# Reading an antibody interface on an archaeal CRM domain

The binder, an antibody Fv, covers a patch of an archaeal CRM domain-containing protein made up of two helical stretches and the loop that follows the second. The surface mixes charged side chains, hydrophobic ones and exposed backbone. Every structure and binding effect described here is computed rather than measured.

Target sequence: MFQESNIQLGKQGITDNFIITLRGHFENHKQVKISVLKNARKNKEDVKAYADEILNRMGNKYTYKMVGFTIILRKWRNAVR

Starting design: VH: QVQLVQSGAEVKKPGSSVKVSCKASGGSISKYFISWVRQAPGQGLEWMGWIWAKEDNSNYAQKFQGRVIITADESSNTAYMELNSLKSEDTAVYYCAKGPEYTPKKDDGESGSYLDIWGQGTMVTVSS VL: DIVLTQTPLSLPVSLGDQASISCRSSQSTNHLGIVSYIHWYLQKPGQSPKLLIYKESNRASGVPDRFSGSGSGTDFTLKISRVEAEDLGVYFCSQSRSYPTSTFGAGTKLELK

In silico complex, binder last:
């Protein structure tokens, strides 16, 4: 049985506390779904800006894909770039 | 106070690799992000990547993806930058530098990633 | 990507002059709640860069009070109230969000007339 890990990204944006919380989710999961709330974005370009910043902070063992206004972040065992 | 001491100058042939070391004293490298920044002769500063050894966590600037490997060894308190497939345009002084101590429980957003202590630099010359 | 434009690229001075160096960013220091900061470094001839000002206006340890930083949004300024010989060199501004992204301006060379 898969359990999906989900968090929300609101208008406070990507703070140190958001990244700490996100790292905590990856202690028990390899994938996290990040829902970018309407009040934090105007368009998909904003979501891409968030995804790129998250990737930069999380490091080179992570990749993402975007599905609508959701960022699907995946942790790999070894560096992927 | 922390000090960063780098390995000595190197002369390399095109196509080879170089590995520069950055040894910390006066504090553990695991408390800080270590960045690598290079400067070609007469040019500005170019950020290459970072490592945080405590969490086995690193990332590279897109320009260097696939050519750079940044590592750290906590037991020797040393960070390393390896640059592969060297070209003449890689001739530069390579610096390691540290940011302020990263504290995950710090409230109020970003601590900033300013580089408060720099190594002395390592000249890498790539020529035939 | 963020582009930092420093002006002037060369600033000839006499000792005792007031000097002012500008840094303009293509992106605000608070963009979509992604906070970043402007820092200033001095690289003296033959030396590694040294931090002068962090987070727009905070002087690093040991930096004399003749150095001051200011600005917000996209426009930032470093001022030296009275230039001394030890202040000569290249000044870089930098904008950093979080690790690993750091962007540097092209530098402003402060030199004697």
């Amino acid at each position: 049985m898969f359990q999906e890990s989900n968090i929300q990204l609101g208008k406070q944006g990507i703070t140190d506390n958001f990244i700490i919380t996100l790292r905590g989710h990856f202690e028990n999961h390899k994938q996290v779904k990040i829902s970018v709330l309407k009040n934090a974005r105007k368009n998909k370009e904003d979501v891409k800006a968030y995804a790129d910043e998250i990737l930069n902070r999380m490091g080179n063992k992570y990749t993402y894909k975007m599905v609508g206004f959701t960022i699907i972040l995946r942790k790999w065992r070894n560096a992927v770039r | 106070q922390v000090q960063l001491v780098q390995s000595g100058a190197e002369v390399k042939k095109p196509g080879s690799s170089v590995k520069v070391s950055c040894k910390a004293s006066g504090g553990s490298i695991s408390k800080y992000f270590i960045s690598w920044v290079r400067q070609a002769p007469g040019q500005g500063l170019e950020w290459m990547g970072w490592i945080w050894a405590k969490e086995d966590n690193s990332n590279y600037a897109q320009k260097f993806q696939g050519r750079v490997i940044i590592t750290a060894d906590e037991s020797s308190n040393t960070a390393y930058m390896e640059l592969n497939s060297l070209k003449s345009e890689d001739t530069a002084v390579y610096y390691c530098a540290k940011g302020p101590e990263y504290t995950p429980k710090k409230d109020d957003g970003e601590s900033g990633s300013y580089l408060d202590i720099w190594g002395q630099g390592t000249m890498v010359t790539v020529s035939s | 990507d963020i582009v930092l434009t420093q002006t002037p690229l060369s600033l000839p001075v006499s000792l005792g002059d007031q000097a002012s160096i500008s840094c303009r960013s293509s992106q605000s220091t608070n963009h979509l709640g992604i906070v970043s900061y402007i820092h200033w470094y001095l690289q003296k001839p033959g030396q590694s860069p040294k931090l002068l000002i962090y987070k727009e206006s905070n002087r690093a340890s040991g930096v004399p009070d003749r150095f001051s930083g200011s600005g917000s949004g996209t426009d930032f300024t470093l001022k030296i109230s009275r230039v001394e010989a030890e202040d000569l060199g290249v000044y870089f501004c930098s904008q950093s969000r979080s690790y690993p992204t750091s962007t540097f301006g092209a530098g402003t060379k402060l030199e004697l007339k």

Numbering runs sequentially along each chain, without an antibody numbering scheme. Each trial is compared with the parent, the best design so far.

At the start, heavy-chain CDR-H2 lies along target residues Met58 to Lys61, while CDR-H3 reaches target Ile20 and Arg57. The light chain contacts target Ile14, Asp46, Tyr50, Glu53 and Arg57.

## Trial 1: heavy-chain Ser58 to Tyr, Tyr102 to His, Asp107 to His; light-chain Ser98 to Asp

How do these mutations alter recognition of the target?

Result: Predicted recognition worsens.

In the parent, heavy-chain Ser58 hydrogen-bonds to target Asn60 through both backbone and side chain, and light-chain Ser98 bonds to target Arg57. The two CDR-H3 residues make little or no contact. The variant cannot be placed reliably, so the cause remains open.

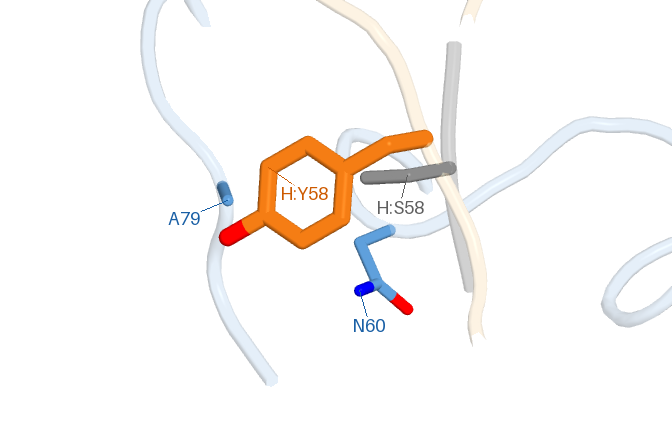
Heavy-chain Ser58 to Tyr near target Asn60 and Ala79, with the old side chain gray, the new one orange and target residues blue. In every panel, a dashed line is a polar contact in that particular model; the text goes by what most predictions agree on, which may be fewer bonds.

## Trial 2: heavy-chain Asp56 to Trp, Gly109 to Asp; light-chain Leu32 to Val, Ile34 to Leu

What is the predicted binding consequence?

Result: Decline.

Heavy-chain Asp56 forms a salt bridge with target Lys61 that tryptophan cannot make, and heavy-chain Gly109 grazes target Thr15 and Asp16. Both light-chain residues, in CDR-L1, rest against target Tyr50. No dependable pose emerges to separate these effects.

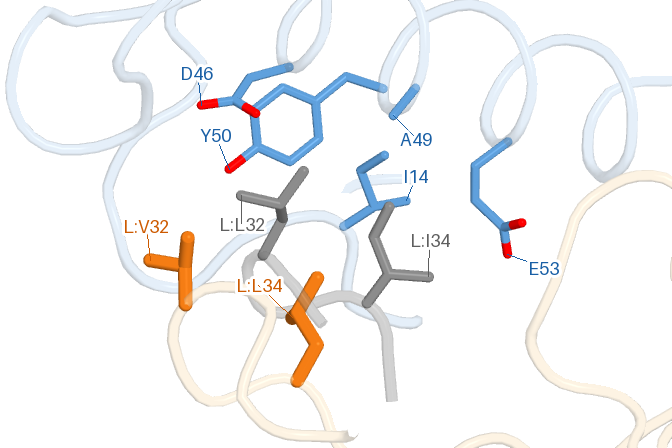
Light-chain Ile34 to Leu and Leu32 to Val, laid onto the parent's pose near target Ile14, Tyr50 and Glu53.

## Trial 3: heavy-chain Asn57 to Ile, Glu110 to Gln; light-chain Arg97 to Phe, Tyr99 to Leu

Does this set help or harm binding?

Result: It is predicted to harm it.

The mutations remove the groups behind three polar contacts: heavy-chain Asn57's bond to the target Met58 backbone, and salt bridges from heavy-chain Glu110 to target Arg57 and light-chain Arg97 to target Glu53. Light-chain Tyr99 has only marginal contact. The combined loss may explain the uncertain pose.

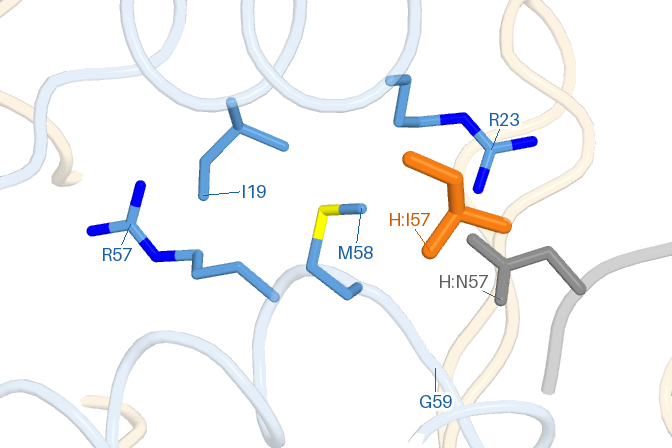
Heavy-chain Asn57 to Ile near target Arg23, Met58 and Gly59.

## Trial 4: heavy-chain Ser58 to Leu

Does this variant gain or lose affinity?

Result: It loses predicted affinity.

Leucine replaces the small hydroxyl that bonds to target Asn60 with a branched hydrocarbon, and the model finds no trustworthy placement. Where two backbones pair so closely, the extra bulk may be hard to accommodate.

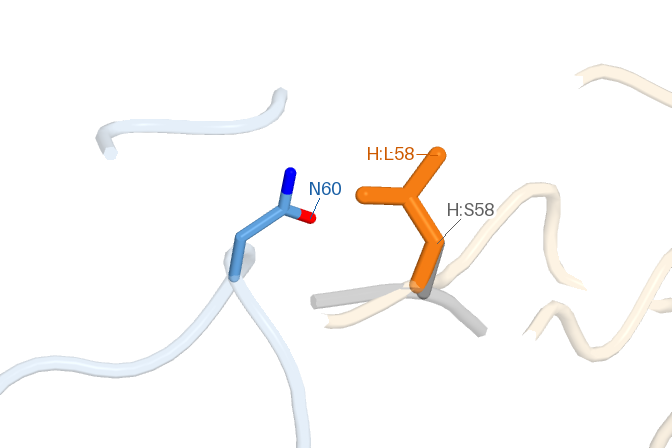
Heavy-chain Ser58 to Leu beside target Asn60.

## Trial 5: light-chain Pro100 to Leu

Is this mutation favourable or unfavourable for binding?

Result: Unfavourable, in the prediction.

This CDR-L3 proline has no lasting target contact, so contacts do not explain the unsettled pose. Its ring may hold the loop in shape for neighbours that do reach the target.

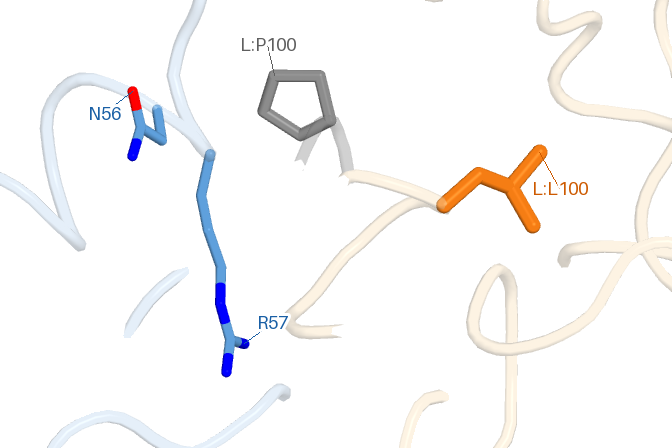
Light-chain Pro100 to Leu, laid onto the parent's pose near target Asn56 and Arg57.

## Trial 6: heavy-chain Lys106 to Arg

What does this mutation do to affinity?

Result: It lowers the computed affinity.

The CDR-H3 lysine only brushes target Asn17, and arginine keeps its charge. The variant's placement is nevertheless unreliable, for reasons the contacts do not reveal.

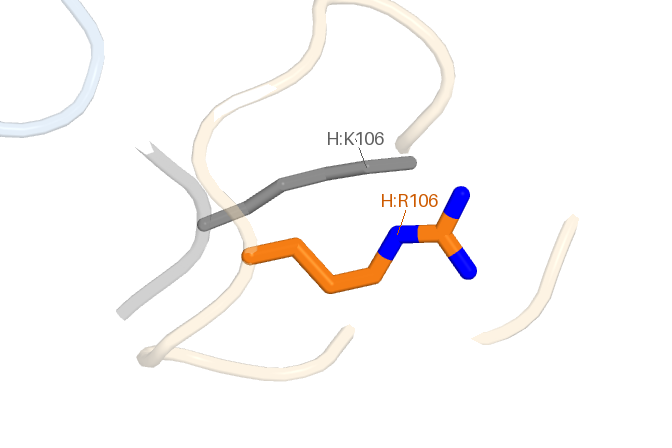
Heavy-chain Lys106 to Arg, laid onto the parent's pose, with no target residue close enough to draw.

## Trial 7: heavy-chain Ser58 to Gly

How does this mutation alter recognition?

Result: Predicted recognition improves.

Glycine keeps the backbone pairing with target Asn60 and replaces serine's side-chain bond with another from its own backbone. Heavy-chain Trp50 now packs against target Met58, and heavy-chain Glu55 gains a backbone bond to target Lys61 and a salt bridge to target Lys75.

The salt bridge from heavy-chain Asp56 to target Lys61 disappears, as does light-chain Leu32's packing with target Asp46, but so does a like-charge approach between heavy-chain Glu110 and target Asp16. Removing the side chain plausibly lets CDR-H2 settle more snugly. This variant becomes the parent.

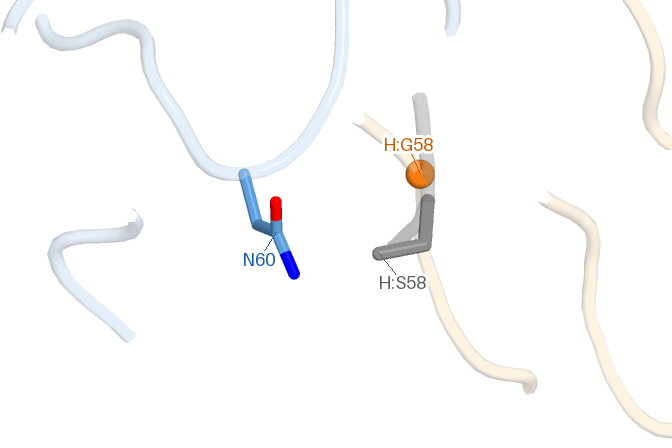
Heavy-chain Ser58 to Gly beside target Asn60.

## Trial 8: heavy-chain Ser111 to Thr; light-chain Leu32 to Ile, Thr101 to Trp, Ser102 to Gly

What is the predicted binding consequence, in brief?

Result: A large decline.

In this parent, light-chain Leu32 skims target Tyr50 and light-chain Thr101 skims target Asn56, while neither serine holds a contact. Such light contacts do not explain why the pose becomes doubtful, although tryptophan's bulk or glycine's flexibility could disturb CDR-L3.

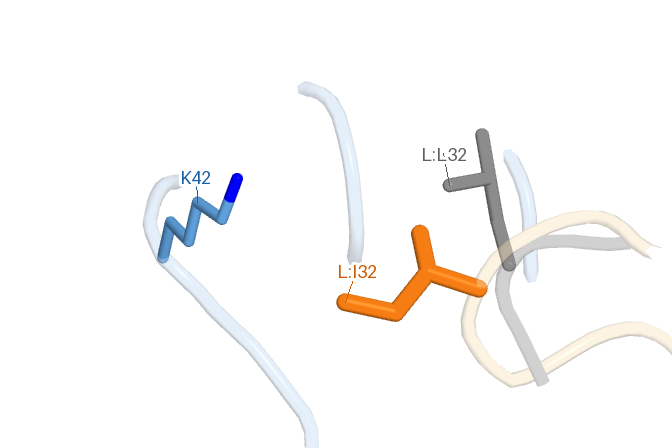
Light-chain Leu32 to Ile near target Lys42.

## Trial 9: heavy-chain Gly109 to Asp

Does this mutation help or harm binding?

Result: It harms predicted binding greatly.

The glycine now lies just within reach of target Ile20, and the variant has no credible pose. Aspartate may restrict the CDR-H3 backbone or bring unwelcome negative charge near target Asp16. Either reading also fits trial 2, which contains the same mutation.

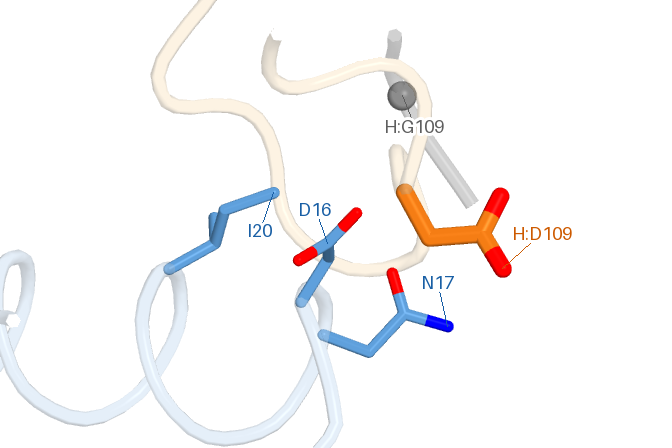
Heavy-chain Gly109 to Asp near target Asp16, Asn17 and Ile20.

## Trial 10: heavy-chain Gly58 to Ser, Thr103 to Ile; light-chain Leu32 to Ile, Val35 to Lys

Does this variant gain or lose affinity?

Result: It is expected to lose affinity.

With serine back, heavy-chain Asp56 regains its salt bridge, but the contacts that heavy-chain Trp50 and Glu55 gained in trial 7 vanish. Light-chain Val35 pairs backbones with target Ile14, packs against target Ile14 and Thr15, and bonds to target Arg57; lysine keeps none of this. Both new isoleucines lose their predecessors' faint contacts. The CDR-H2 reversal supports trial 7, though the light-chain losses may matter too.

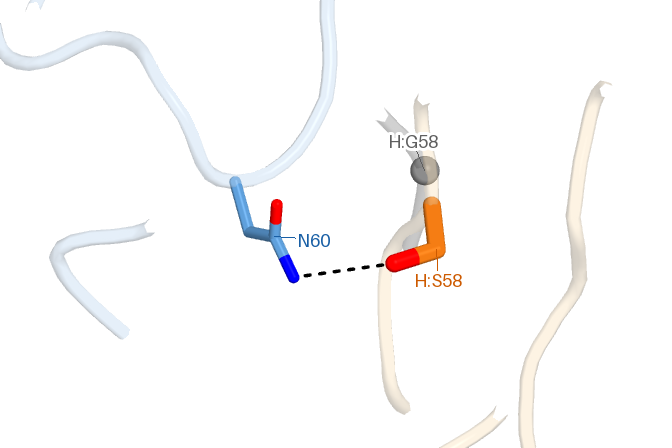
Heavy-chain Gly58 to Ser beside target Asn60.

## Trial 11: heavy-chain Asn57 to Lys, Tyr102 to Gln, Asp107 to Arg; light-chain Tyr99 to Thr

Is this combination favourable or unfavourable?

Result: Strongly unfavourable, as modelled.

Heavy-chain Asn57 now bonds to the backbone of target Met58, Asn60 and Lys61, a task suited to a compact amide. Heavy-chain Tyr102 rests on target Arg23, light-chain Tyr99 covers target Ile19 and Ile20, and heavy-chain Asp107 grazes target Asn17. Removing the amide and both rings leaves no convincing pose, and no single mutation can be blamed.

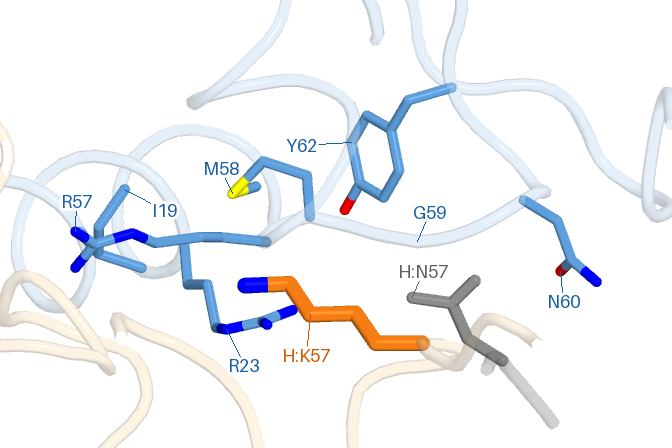
Heavy-chain Asn57 to Lys, laid onto the parent's pose near target Met58, Gly59 and Asn60.

## Trial 12: heavy-chain Phe33 to Tyr, Ser111 to Phe; light-chain Ile34 to Leu, Tyr99 to Lys

What do these mutations do to affinity?

Result: They raise predicted affinity greatly.

The pose shifts. In CDR-H1, Tyr33 hydrogen-bonds to target Arg23, where phenylalanine only packs. Heavy-chain Phe111 lies against target Asp16 and Ile20 and makes a backbone bond to that aspartate, whereas serine has no stable contact.

Light-chain Lys99 trades tyrosine's packing on target Ile19 and Ile20 for a salt bridge with target Asp16 and a backbone bond to target Asn56. It also packs against target Arg57 despite their like charges. Light-chain Leu34 gives up isoleucine's contacts with target Tyr50 and Glu53.

Elsewhere, heavy-chain Trp50 and Trp52 gain packing on target Arg57 and Arg23 respectively, and heavy-chain Lys54 pairs with target Glu27. Bonds from heavy-chain Asn59 to target Asn56 and light-chain Gly33 to target Ile14 are lost. Closer engagement of the helix bearing target Asp16 and Arg23 probably outweighs these losses, but credit belongs to the set. All four mutations pass into the new parent.

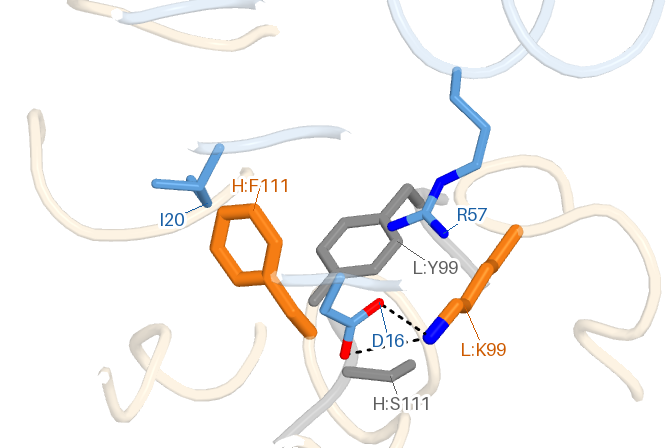
Light-chain Tyr99 to Lys and heavy-chain Ser111 to Phe near target Asp16, Ile20 and Arg57, with the old binder laid onto the new pose.

## Trial 13: heavy-chain Tyr33 to Phe, Asn57 to Asp, Gly58 to Pro, Asn59 to His

How do these mutations alter recognition?

Result: Predicted recognition worsens sharply.

Phenylalanine lacks the hydroxyl for bonding to target Arg23. Aspartate lacks asparagine's side-chain hydrogen-bond donor, and proline has no backbone NH to offer target Asn60. Heavy-chain Asn59 hardly meets the target. Any of the first three changes could account for the unresolved pose.

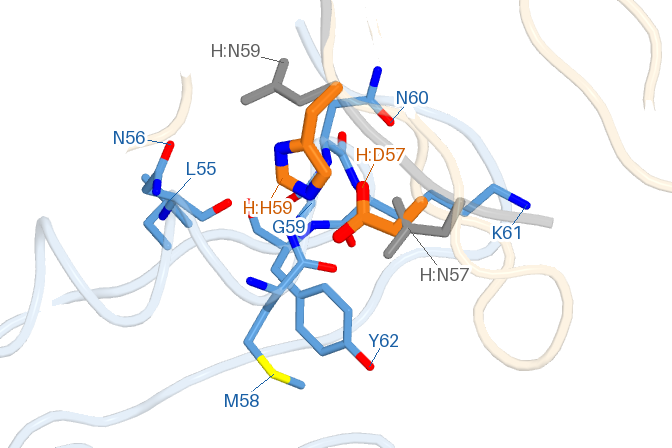
Heavy-chain Asn57 to Asp and Asn59 to His, laid onto the parent's pose near target Met58, Asn60 and Lys61.

## Trial 14: heavy-chain Asn57 to Trp, Asp107 to Glu, Phe111 to Tyr; light-chain Lys99 to Arg

What is the predicted binding consequence, in brief?

Result: A steep decline.

Tryptophan replaces the amide that grips the target loop. The other mutations are conservative, but all enlarge residues that contact target Asp16, including heavy-chain Asp107, which bonds to the backbone of target Asp16 and Asn17. Crowding at either site is plausible, though the pose is too uncertain to tell.

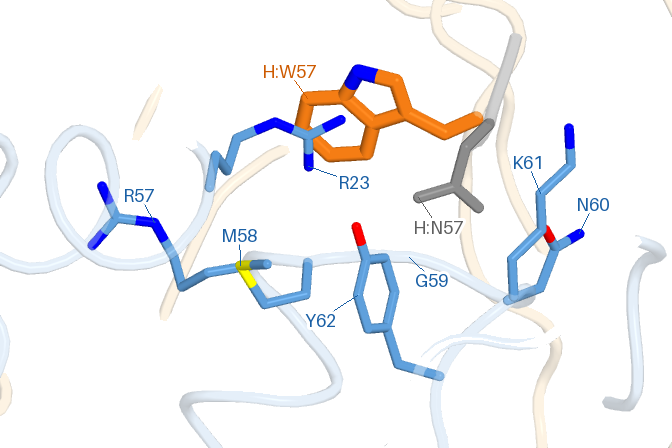
Heavy-chain Asn57 to Trp near target Met58, Asn60 and Lys61.

## Trial 15: heavy-chain Asn57 to Leu

Does this mutation help or harm binding?

Result: It is predicted to harm it severely.

Leucine is close to asparagine in size, but its side chain cannot bond to the backbone of target Met58, Asn60 or Lys61. This change alone leaves no reliable pose. The amide appears to be what matters, consistent with the combinations carrying isoleucine, lysine, aspartate or tryptophan here.

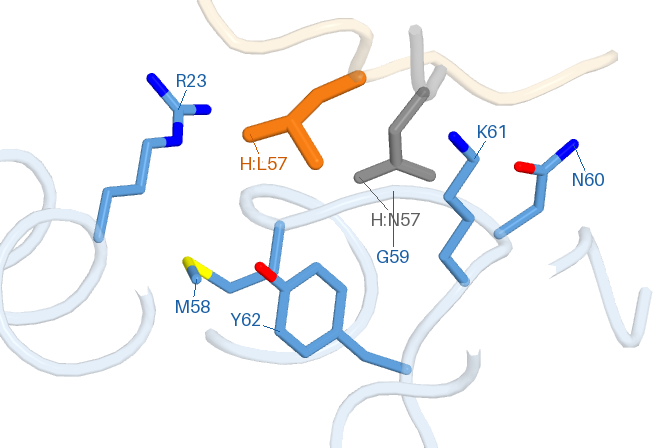
Heavy-chain Asn57 to Leu near target Met58, Gly59, Asn60 and Lys61.

## Trial 16: heavy-chain Tyr102 to Pro

Does this variant gain or lose affinity?

Result: Neither; predicted affinity is about unchanged.

Tyrosine packs against target Asp16, Asn17 and Ile20 and hydrogen-bonds to that asparagine. Proline keeps only the isoleucine contact, but heavy-chain Pro104 and Asp107 gain bonds to target Asn17, which may compensate. The parent keeps its tyrosine.

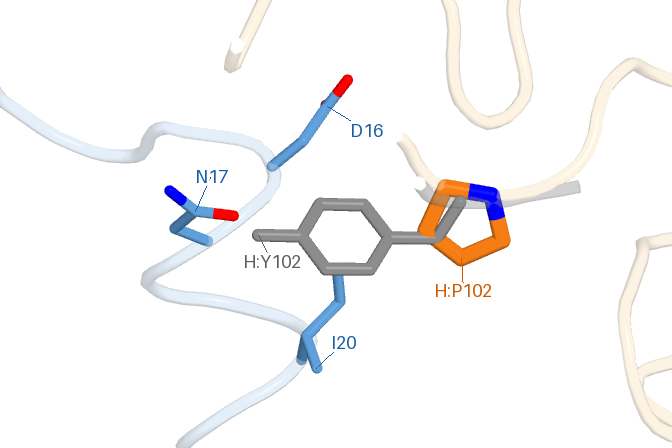
Heavy-chain Tyr102 to Pro near target Asp16, Asn17 and Ile20.

## Trial 17: heavy-chain Gly58 to Lys

Is this mutation favourable or unfavourable?

Result: Strongly unfavourable, by prediction.

Backbone pairing with target Asn60 survives, but glycine's additional bond goes. Heavy-chain Lys54 loses its salt bridge to target Glu27, and heavy-chain Glu55 approaches that like charge while losing its bonds to target Lys61 and Tyr62. New contacts from heavy-chain Asp56 to target Lys61 and heavy-chain Asn57 to target Arg23 do not make up the difference. A side chain here again seems to unsettle CDR-H2.

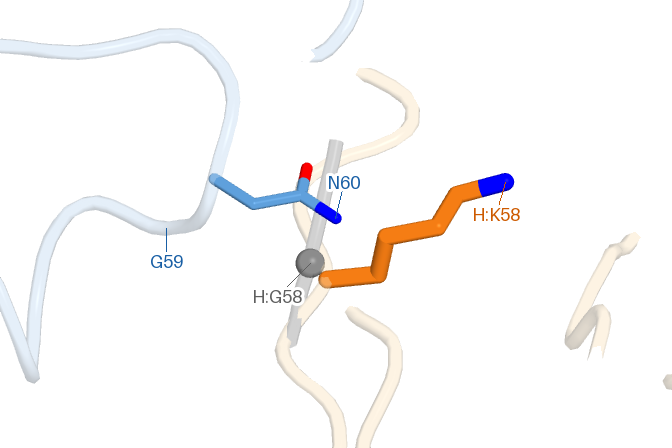
Heavy-chain Gly58 to Lys beside target Gly59 and Asn60.

## The best design

The trial 12 design is the best overall, with a confidently modelled interface and far better predicted binding than the start. It carries heavy-chain Phe33 to Tyr, Ser58 to Gly and Ser111 to Phe, with light-chain Ile34 to Leu and Tyr99 to Lys.

Final design: VH: QVQLVQSGAEVKKPGSSVKVSCKASGGSISKYYISWVRQAPGQGLEWMGWIWAKEDNGNYAQKFQGRVIITADESSNTAYMELNSLKSEDTAVYYCAKGPEYTPKKDDGEFGSYLDIWGQGTMVTVSS VL: DIVLTQTPLSLPVSLGDQASISCRSSQSTNHLGLVSYIHWYLQKPGQSPKLLIYKESNRASGVPDRFSGSGSGTDFTLKISRVEAEDLGVYFCSQSRSKPTSTFGAGTKLELK

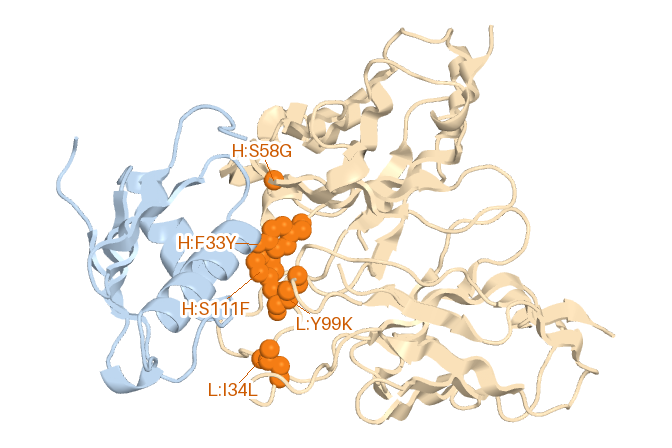
The final complex, with the target pale blue, the binder pale orange and side chains that differ from the start as orange spheres.

## What this target wants from a binder

The predictions favour a close fit to the target loop from Met58 to Lys61. The clearest requirements are an amide at heavy-chain Asn57 and no side chain at heavy-chain Gly58, both supported by single mutations. Around them, heavy-chain Trp50 supplies aromatic packing, while heavy-chain Lys54 complements target Glu27 and heavy-chain Glu55 complements target Arg23 and Lys75.

Along the target helix from Asp16 to Arg23, the favoured combination offers a hydroxyl-bearing ring at heavy-chain Tyr33, a hydrophobic ring at heavy-chain Phe111 and a positive charge at light-chain Lys99. Their separate contributions are unknown. Heavy-chain position 102 is more forgiving, accepting proline about as well as tyrosine.

The predictions argue against replacing heavy-chain Asn57, adding bulk at heavy-chain Gly58, or putting aspartate at heavy-chain Gly109, near the acidic target Asp16. They also favour care with loop residues that scarcely contact the target, since changing light-chain Pro100 or heavy-chain Lys106 alone weakens the starting design's predicted binding.